Mutating a minibinder against a clostridial thioredoxin family protein

The target was a thioredoxin family protein from Clostridia, or possibly one domain of it. The site comprised a largely hydrophobic helical face, a neighbouring loop and the start of another helix.

Target sequence: MKGENEKLNLEETMKVKVTIVTLKEPCSACLILNNLVKEIMAKLQNEFNNLDIQYLELSSLAKVHEIEGLEVEKFPAIIVNDEQVTAGELPDINYLISAIEWGSERHE

Starting 85-residue binder: PSPYFNIEEIVDYALKNGDEEIIFALALLFLLSGNEEIKEVVVKALSKLDKKKRKKLAERFEKYVKKNGYGFNEDDVEFLLKALQ

Predicted structure:
């Protein structure tokens, strides 16, 4: 069973870490995107009970290399487990959901 | 004023620089939040766009809402689409 929004407790559902990386002093456009991401994640947390959402706020770009899964240094960035889904642009909610669904499945 | 940053300044910047992404993002933020202050600013911003840009945004907006399958309020979606006509 793969690629579906899995809610059944009868099957193995893996924890999915979602890391949201934002700048502490974002530009005006980035402020809007940051709030949009927060609203999206709040609604997704109601649909998925296996999300571990981590918000990271950067005061500078000096430590970006320490963030696992951050491939493009554009913010806000959304990283699902170790795959960056969004880089400083409007989130594709279906792609984000697909990444969460994939991560929710057991893979060997 | 607004609990969200200086939205009017952001809208003016977006319109002056042709940054339709910011206006589209504001419209989505209204739909997800239900914030009436954001709604009023979005309507004002949309009314300043020429007809070609409004049509482009309306098509993109319809696509985004349909594609994402997210529980958007139908009345709010219809409101925005009418404002884009």

All structures and changes in binding described here were computed, not measured.

In the starting model, the binder's second helix lay along the target from Ala29 to Lys43 and also reached Leu90, while its fourth helix met target residues 90 to 94. Each variant was made from the best design so far, the incumbent, and compared with it. Mutated residues always belong to the binder.

Leu26→Phe + Lys67→Asn was predicted to lower affinity. Leu26 had rested against target Ile32, while Lys67 had formed a salt bridge with target Asp92 and a backbone hydrogen bond to Asn94. The variant could not be placed reliably. Added bulk or lost charge could have been responsible, but the two were not separated.

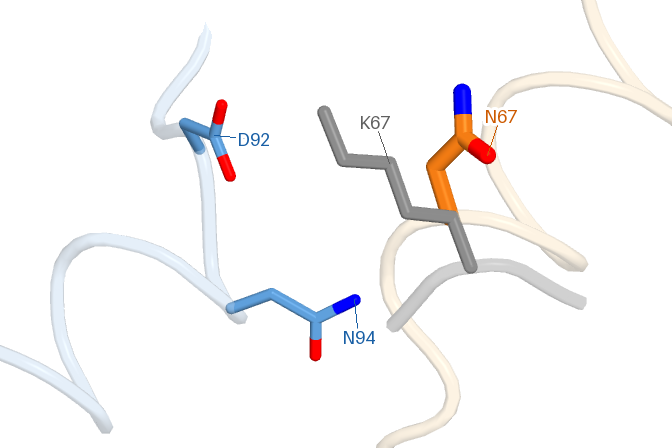
Lys67→Asn beside target Asp92 and Asn94, with the old side chain in gray, the new one in orange and target residues in blue. The close-ups each come from a single predicted structure, whose polar contacts are dashed; only those that persist from model to model count as bonds in the text.

Predicted binding after Tyr70→Asp was worse than the incumbent's. This loop tyrosine had leaned on target Lys43 and Leu44, and the variant's placement was uncertain. A short carboxylate is probably a poor substitute for a ring beside nonpolar surface.

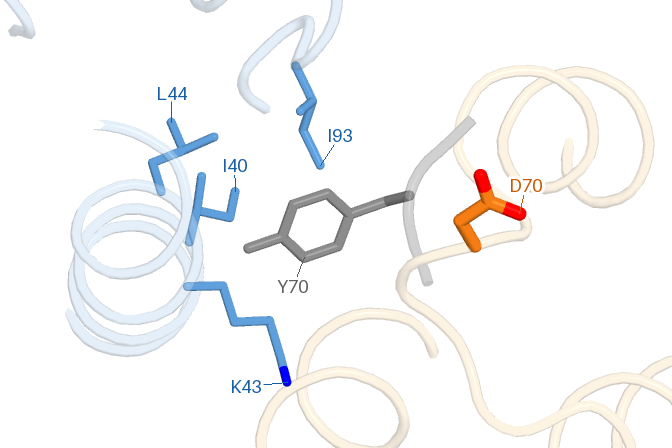
Tyr70→Asp, laid onto the earlier design's pose, with target Ile40, Lys43, Leu44 and Ile93.

Modelled with the target, Tyr64→Phe seemed a weaker binder. Tyr64 had touched target Leu90 and Ile93 and hydrogen-bonded to the backbone of Pro91. No dependable binding mode emerged, and since phenylalanine lacks only the hydroxyl, that bond probably mattered.

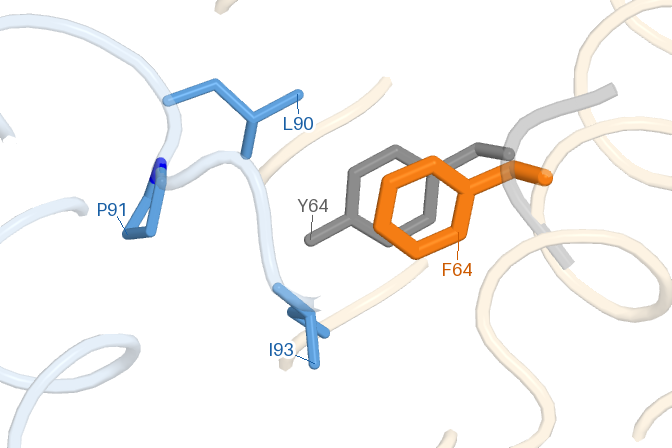
Tyr64→Phe with target Leu90, Pro91 and Ile93.

Ile10→Ala left the predicted association about the same. Alanine still reached target Ser28 and Ile32, suggesting that this first-helix position needed little bulk. The incumbent stayed.

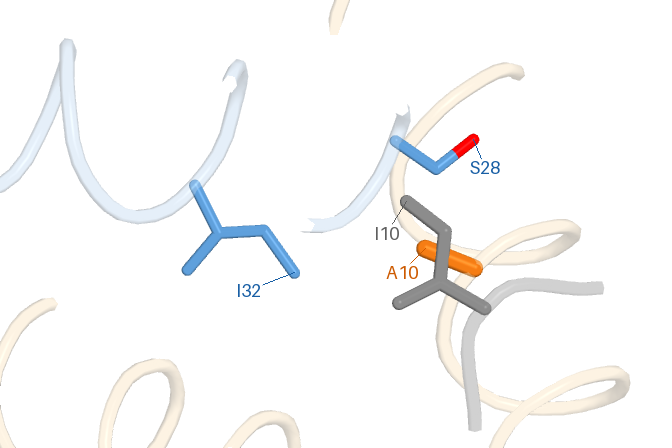
Ile10→Ala with target Ser28 and Ile32.

With Tyr4→Gln + Ser33→Asn, computed target engagement was comparable to the incumbent's. Tyr4 had only grazed target Asn35 and Glu39, and glutamine held no lasting contact. Asn33 met target Glu39 as serine had, so little changed and the pair was not kept.

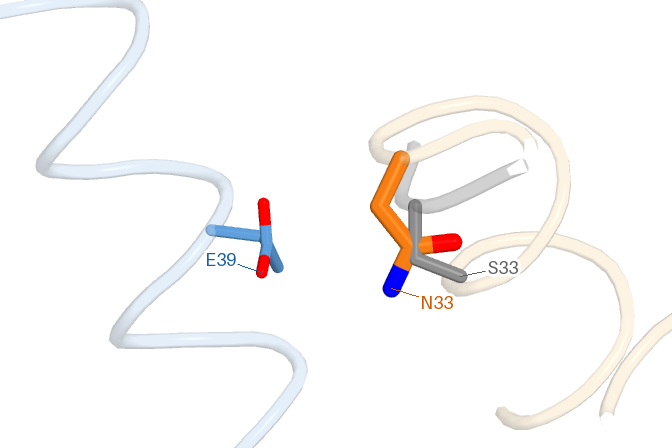
Ser33→Asn with target Glu39.

Leu32→Gln was expected to bind far less tightly than the incumbent. Binder Leu32 had nestled among target Leu36, Glu39, Ile40 and Lys43, and with glutamine the complex could not be modelled with confidence. An amide is costly to strip of water, which probably made it unsuitable for this patch.

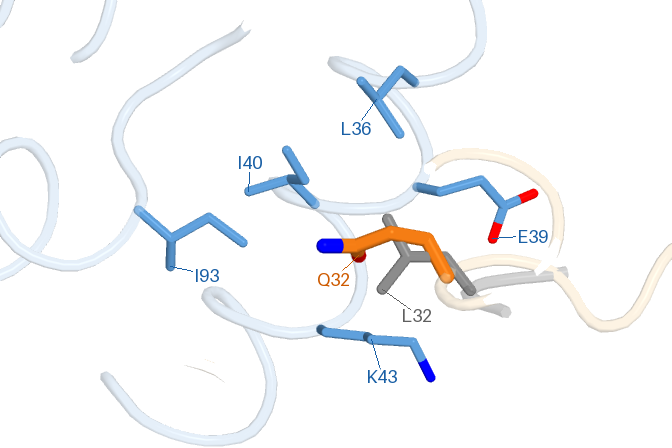
Leu32→Gln, laid onto the earlier design's pose, with target Leu36, Glu39, Ile40, Lys43 and Ile93.

Leu28→Met + Leu32→Asn was predicted to reduce affinity. Leu28 had lain against target Leu90, and the variant again lacked a trustworthy placement. Another amide at binder position 32 was the likelier cause, although methionine's share remained unknown.

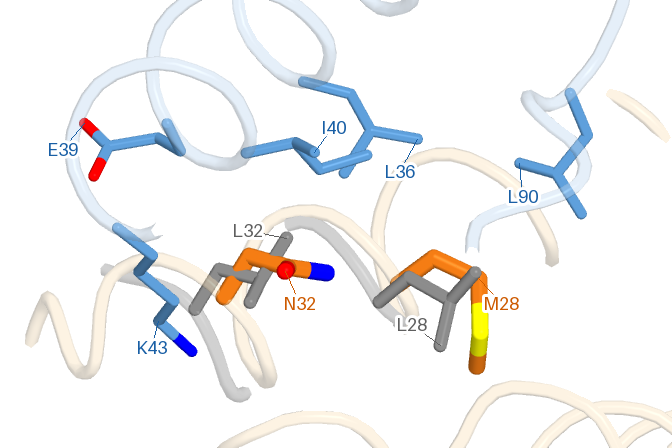
Leu28→Met + Leu32→Asn with target Leu36, Glu39, Ile40, Lys43 and Leu90.

Predicted binding after Lys67→Arg was better than the incumbent's. Arginine retained the salt bridge to target Asp92 and the backbone hydrogen bond to Asn94. Its broad guanidinium group may pair better with a carboxylate, though the contacts themselves showed no difference. This variant became the incumbent.

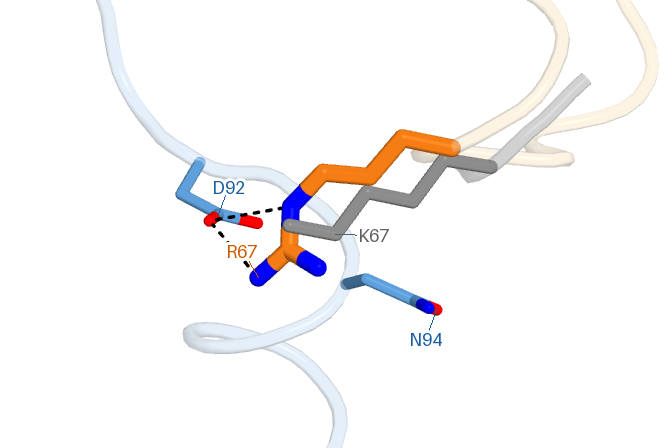
Lys67→Arg with target Asp92 and Asn94.

In the modelled complex, Leu26→Asn appeared a much weaker binder. Asparagine still touched target Ile32, so the loss presumably came from setting a polar amide against a hydrocarbon side chain.

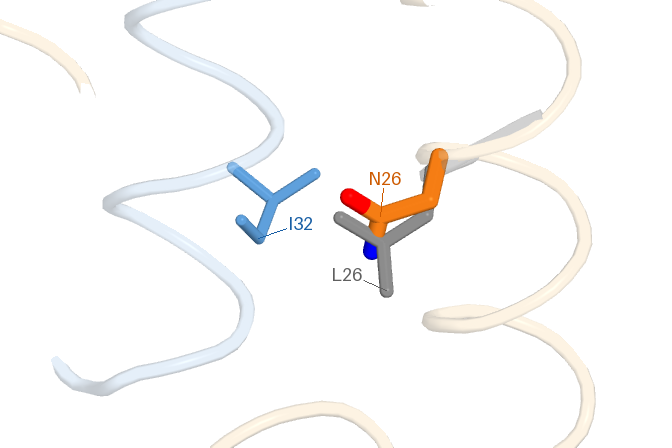
Leu26→Asn with target Ile32.

Relative to the incumbent, Ala25→Leu greatly strengthened the predicted association. Alanine had only brushed target Ile32, Leu36 and Leu90, whereas leucine settled against Ile32, Leu33 and Leu36. It probably filled a hydrophobic hollow that a methyl group had left mostly empty. The new incumbent carried Leu25 and Arg67.

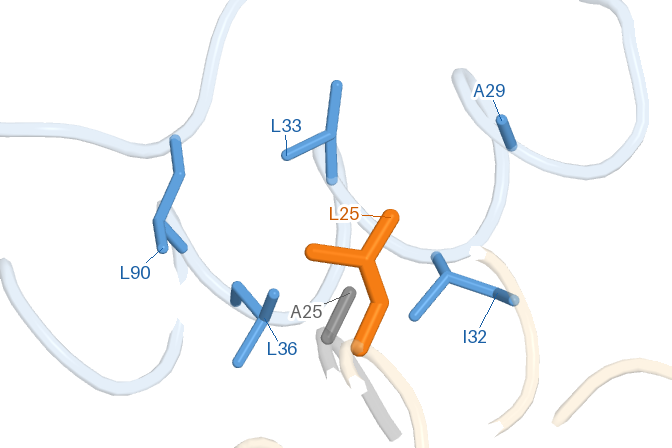
Ala25→Leu with target Ala29, Ile32, Leu33, Leu36 and Leu90.

Leu32→Tyr sharply reduced computed engagement. In the incumbent, leucine touched target Ile40 and Lys43, and tyrosine added Leu36 and Ile93. Although some contacts appeared elsewhere, binder Phe24 left target Leu90, and binder Tyr4 and Tyr64 lost their hydrogen bonds to target Glu39 and Pro91, respectively. The larger ring seemed to gain local contact by unsettling the wider interface.

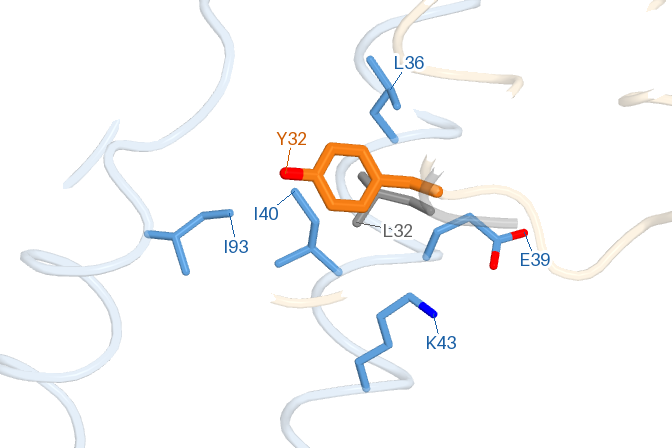
Leu32→Tyr with target Leu36, Glu39, Ile40, Lys43 and Ile93.

Phe5→His was expected to bind about as well as the incumbent. Phenylalanine had lain against target Leu31 and Asn35, and histidine kept neither contact consistently, so this loop position apparently contributed little. The mutation was not kept.

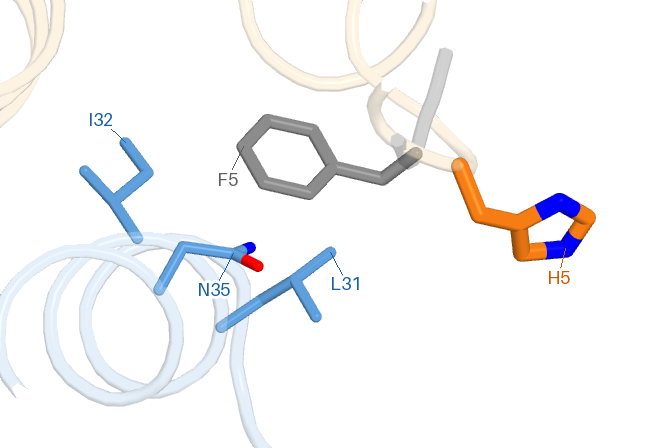
Phe5→His with target Leu31, Ile32 and Asn35.

Tyr64→Leu came out as affinity-lowering in the prediction. Leucine lost both the contact with target Leu90 and the hydrogen bond to Pro91. Binder Phe24 also left Leu90, and binder Asn68 lost its bond to the target's Ile93 backbone. Binder Tyr70 took over the Pro91 bond, apparently without making up the loss. As with phenylalanine, the result pointed to a need for tyrosine's reach and hydroxyl.

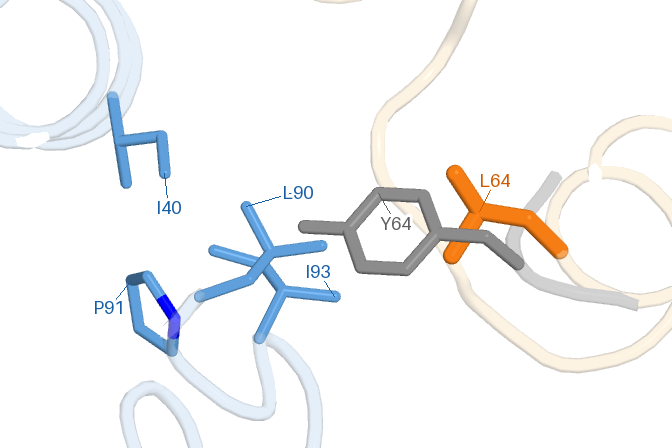
Tyr64→Leu with target Ile40, Leu90, Pro91 and Ile93.

Computed binding after Tyr13→Glu + Leu28→Ile was better than the incumbent's. Neither residue at position 13 engaged the target consistently, while Ile28 kept target Leu90 and added Leu36. Binder Ile10 and Ile22 gained target Ser28, and binder Leu32 gained Leu36. The branched isoleucine may have improved the fit, but an indirect effect of glutamate could not be excluded. Both mutations joined Leu25 and Arg67 in the incumbent.

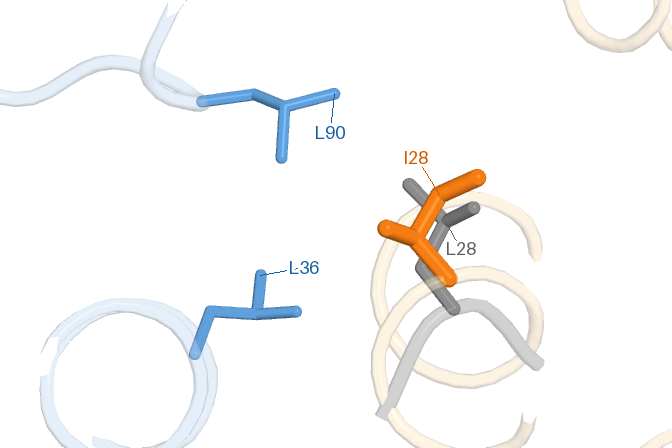
Leu28→Ile with target Leu36 and Leu90.

Modelled with the target, Gly69→Pro seemed no different as a binder. Neither residue made a persistent target contact, and the loop apparently tolerated the stiffer backbone, although binder Arg67 no longer rested against target Asn94. The incumbent stayed.

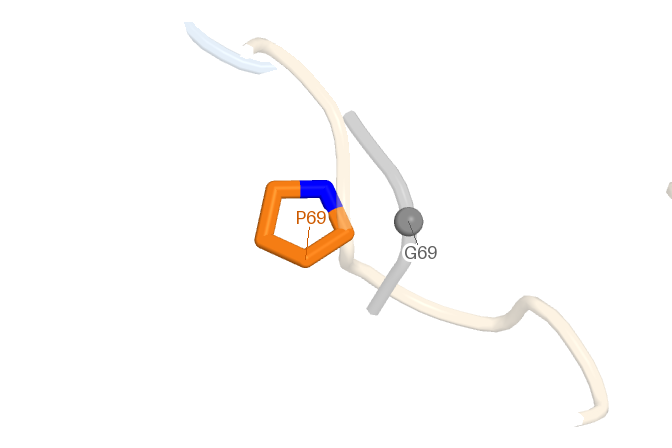
Gly69→Pro, with no target residue close enough to be drawn.

Leu29→Thr weakened the predicted association. Leucine had covered target Asn35 and Leu36, whereas threonine only skimmed Ile32 and Leu36, and binder Ile22 lost target Ser28. The shorter, more polar side chain probably left this surface poorly covered.

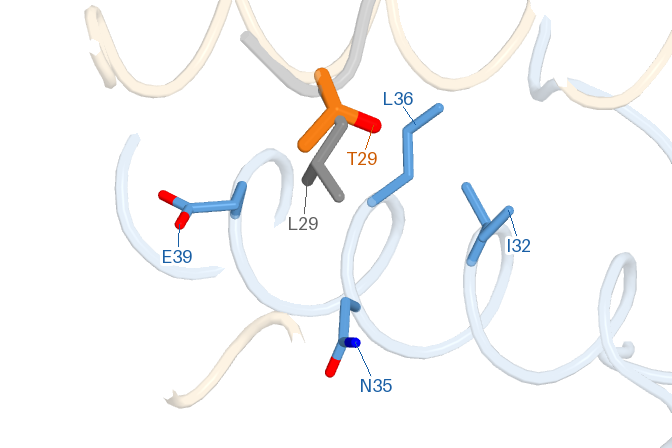
Leu29→Thr with target Ile32, Asn35, Leu36 and Glu39.

For Tyr70→Phe, computed engagement was on par with the incumbent's. Tyr70 by then had no stable target contact, while phenylalanine reached target Lys43, Leu44, Glu47, Ile93 and Ile97. Why these contacts brought no predicted gain was unclear, and tyrosine was retained.

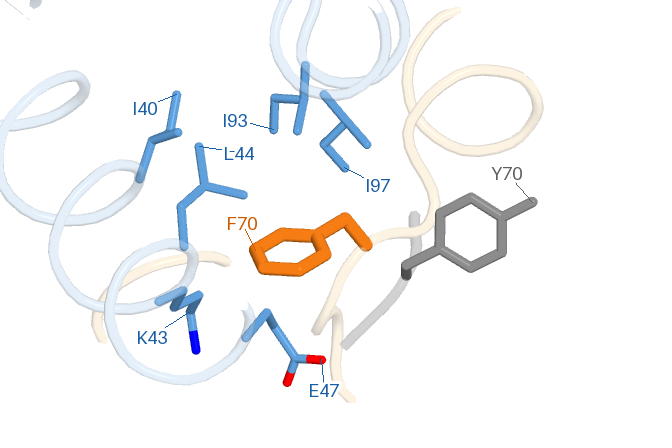
Tyr70→Phe with target Ile40, Lys43, Leu44, Glu47, Ile93 and Ile97.

Leu26→Met was expected to bind about as tightly as the incumbent. Methionine preserved the contact with target Ile32. Taken with the asparagine result, this suggested that nonpolar character mattered more here than exact shape. Leucine stayed.

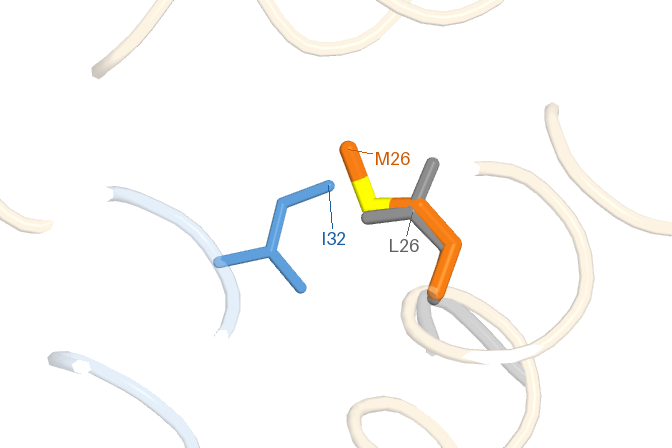
Leu26→Met with target Ile32.

Leu29→Gln + Tyr64→Lys was predicted to lower affinity greatly. Gln29 kept target Leu36 and traded Asn35 for a hydrogen bond to Glu39, while Lys64 kept target Leu90 but lost the Pro91 bond. Binder Phe5, Ile10 and Leu25 also lost contacts, though Arg67 and Tyr70 gained some. Other replacements at both positions had fared poorly, so either mutation could have contributed.

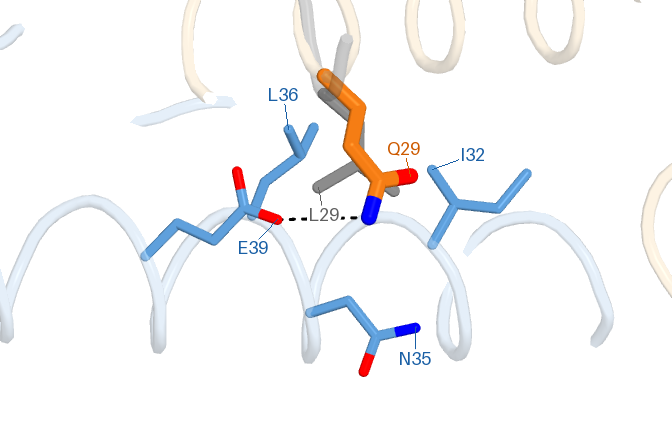
Leu29→Gln with target Ile32, Asn35, Leu36 and Glu39.

The best design overall carried Tyr13→Glu + Ala25→Leu + Leu28→Ile + Lys67→Arg. It was predicted to bind far better than the start, and its interface was modelled with confidence.

Final binder: PSPYFNIEEIVDEALKNGDEEIIFLLAILFLLSGNEEIKEVVVKALSKLDKKKRKKLAERFEKYVKRNGYGFNEDDVEFLLKALQ

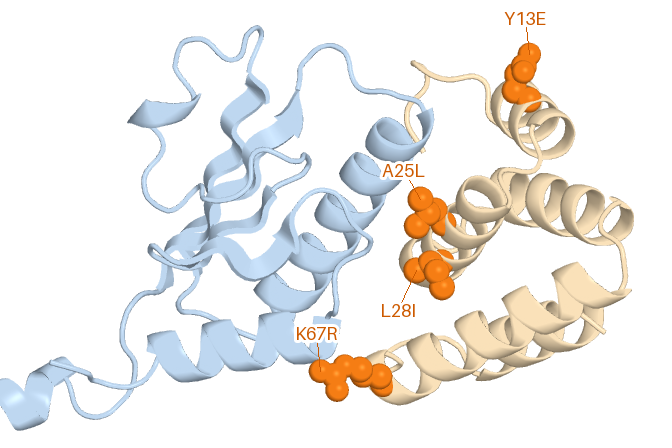
The final complex, with the target in pale blue, the binder in pale orange and side chains that differ from the start as orange spheres.

For this target, the predictions favored an aliphatic face on the binder's second helix, covering target Ile32, Leu33, Leu36, Ile40 and Leu90. That meant leucine at binder positions 25, 29 and 32, leucine or methionine at 26, and isoleucine at 28, which was tested only together with Glu13. Ile22 and Phe24 completed this face but were never varied. At the target's loop, the predictions favored binder Tyr64 bonded to the Pro91 backbone and Arg67 paired with Asp92, with the unvaried Asn68 bonding to the backbone of Ile93 and Asn94.

Binder positions 4, 5, 10, 33 and 69 tolerated the substitutions tried, and position 70 accepted either aromatic ring. The predictions argued against polar side chains at 26, 29 and 32, the bulk of tyrosine at 32, aspartate at 70, and giving up the tyrosine at 64.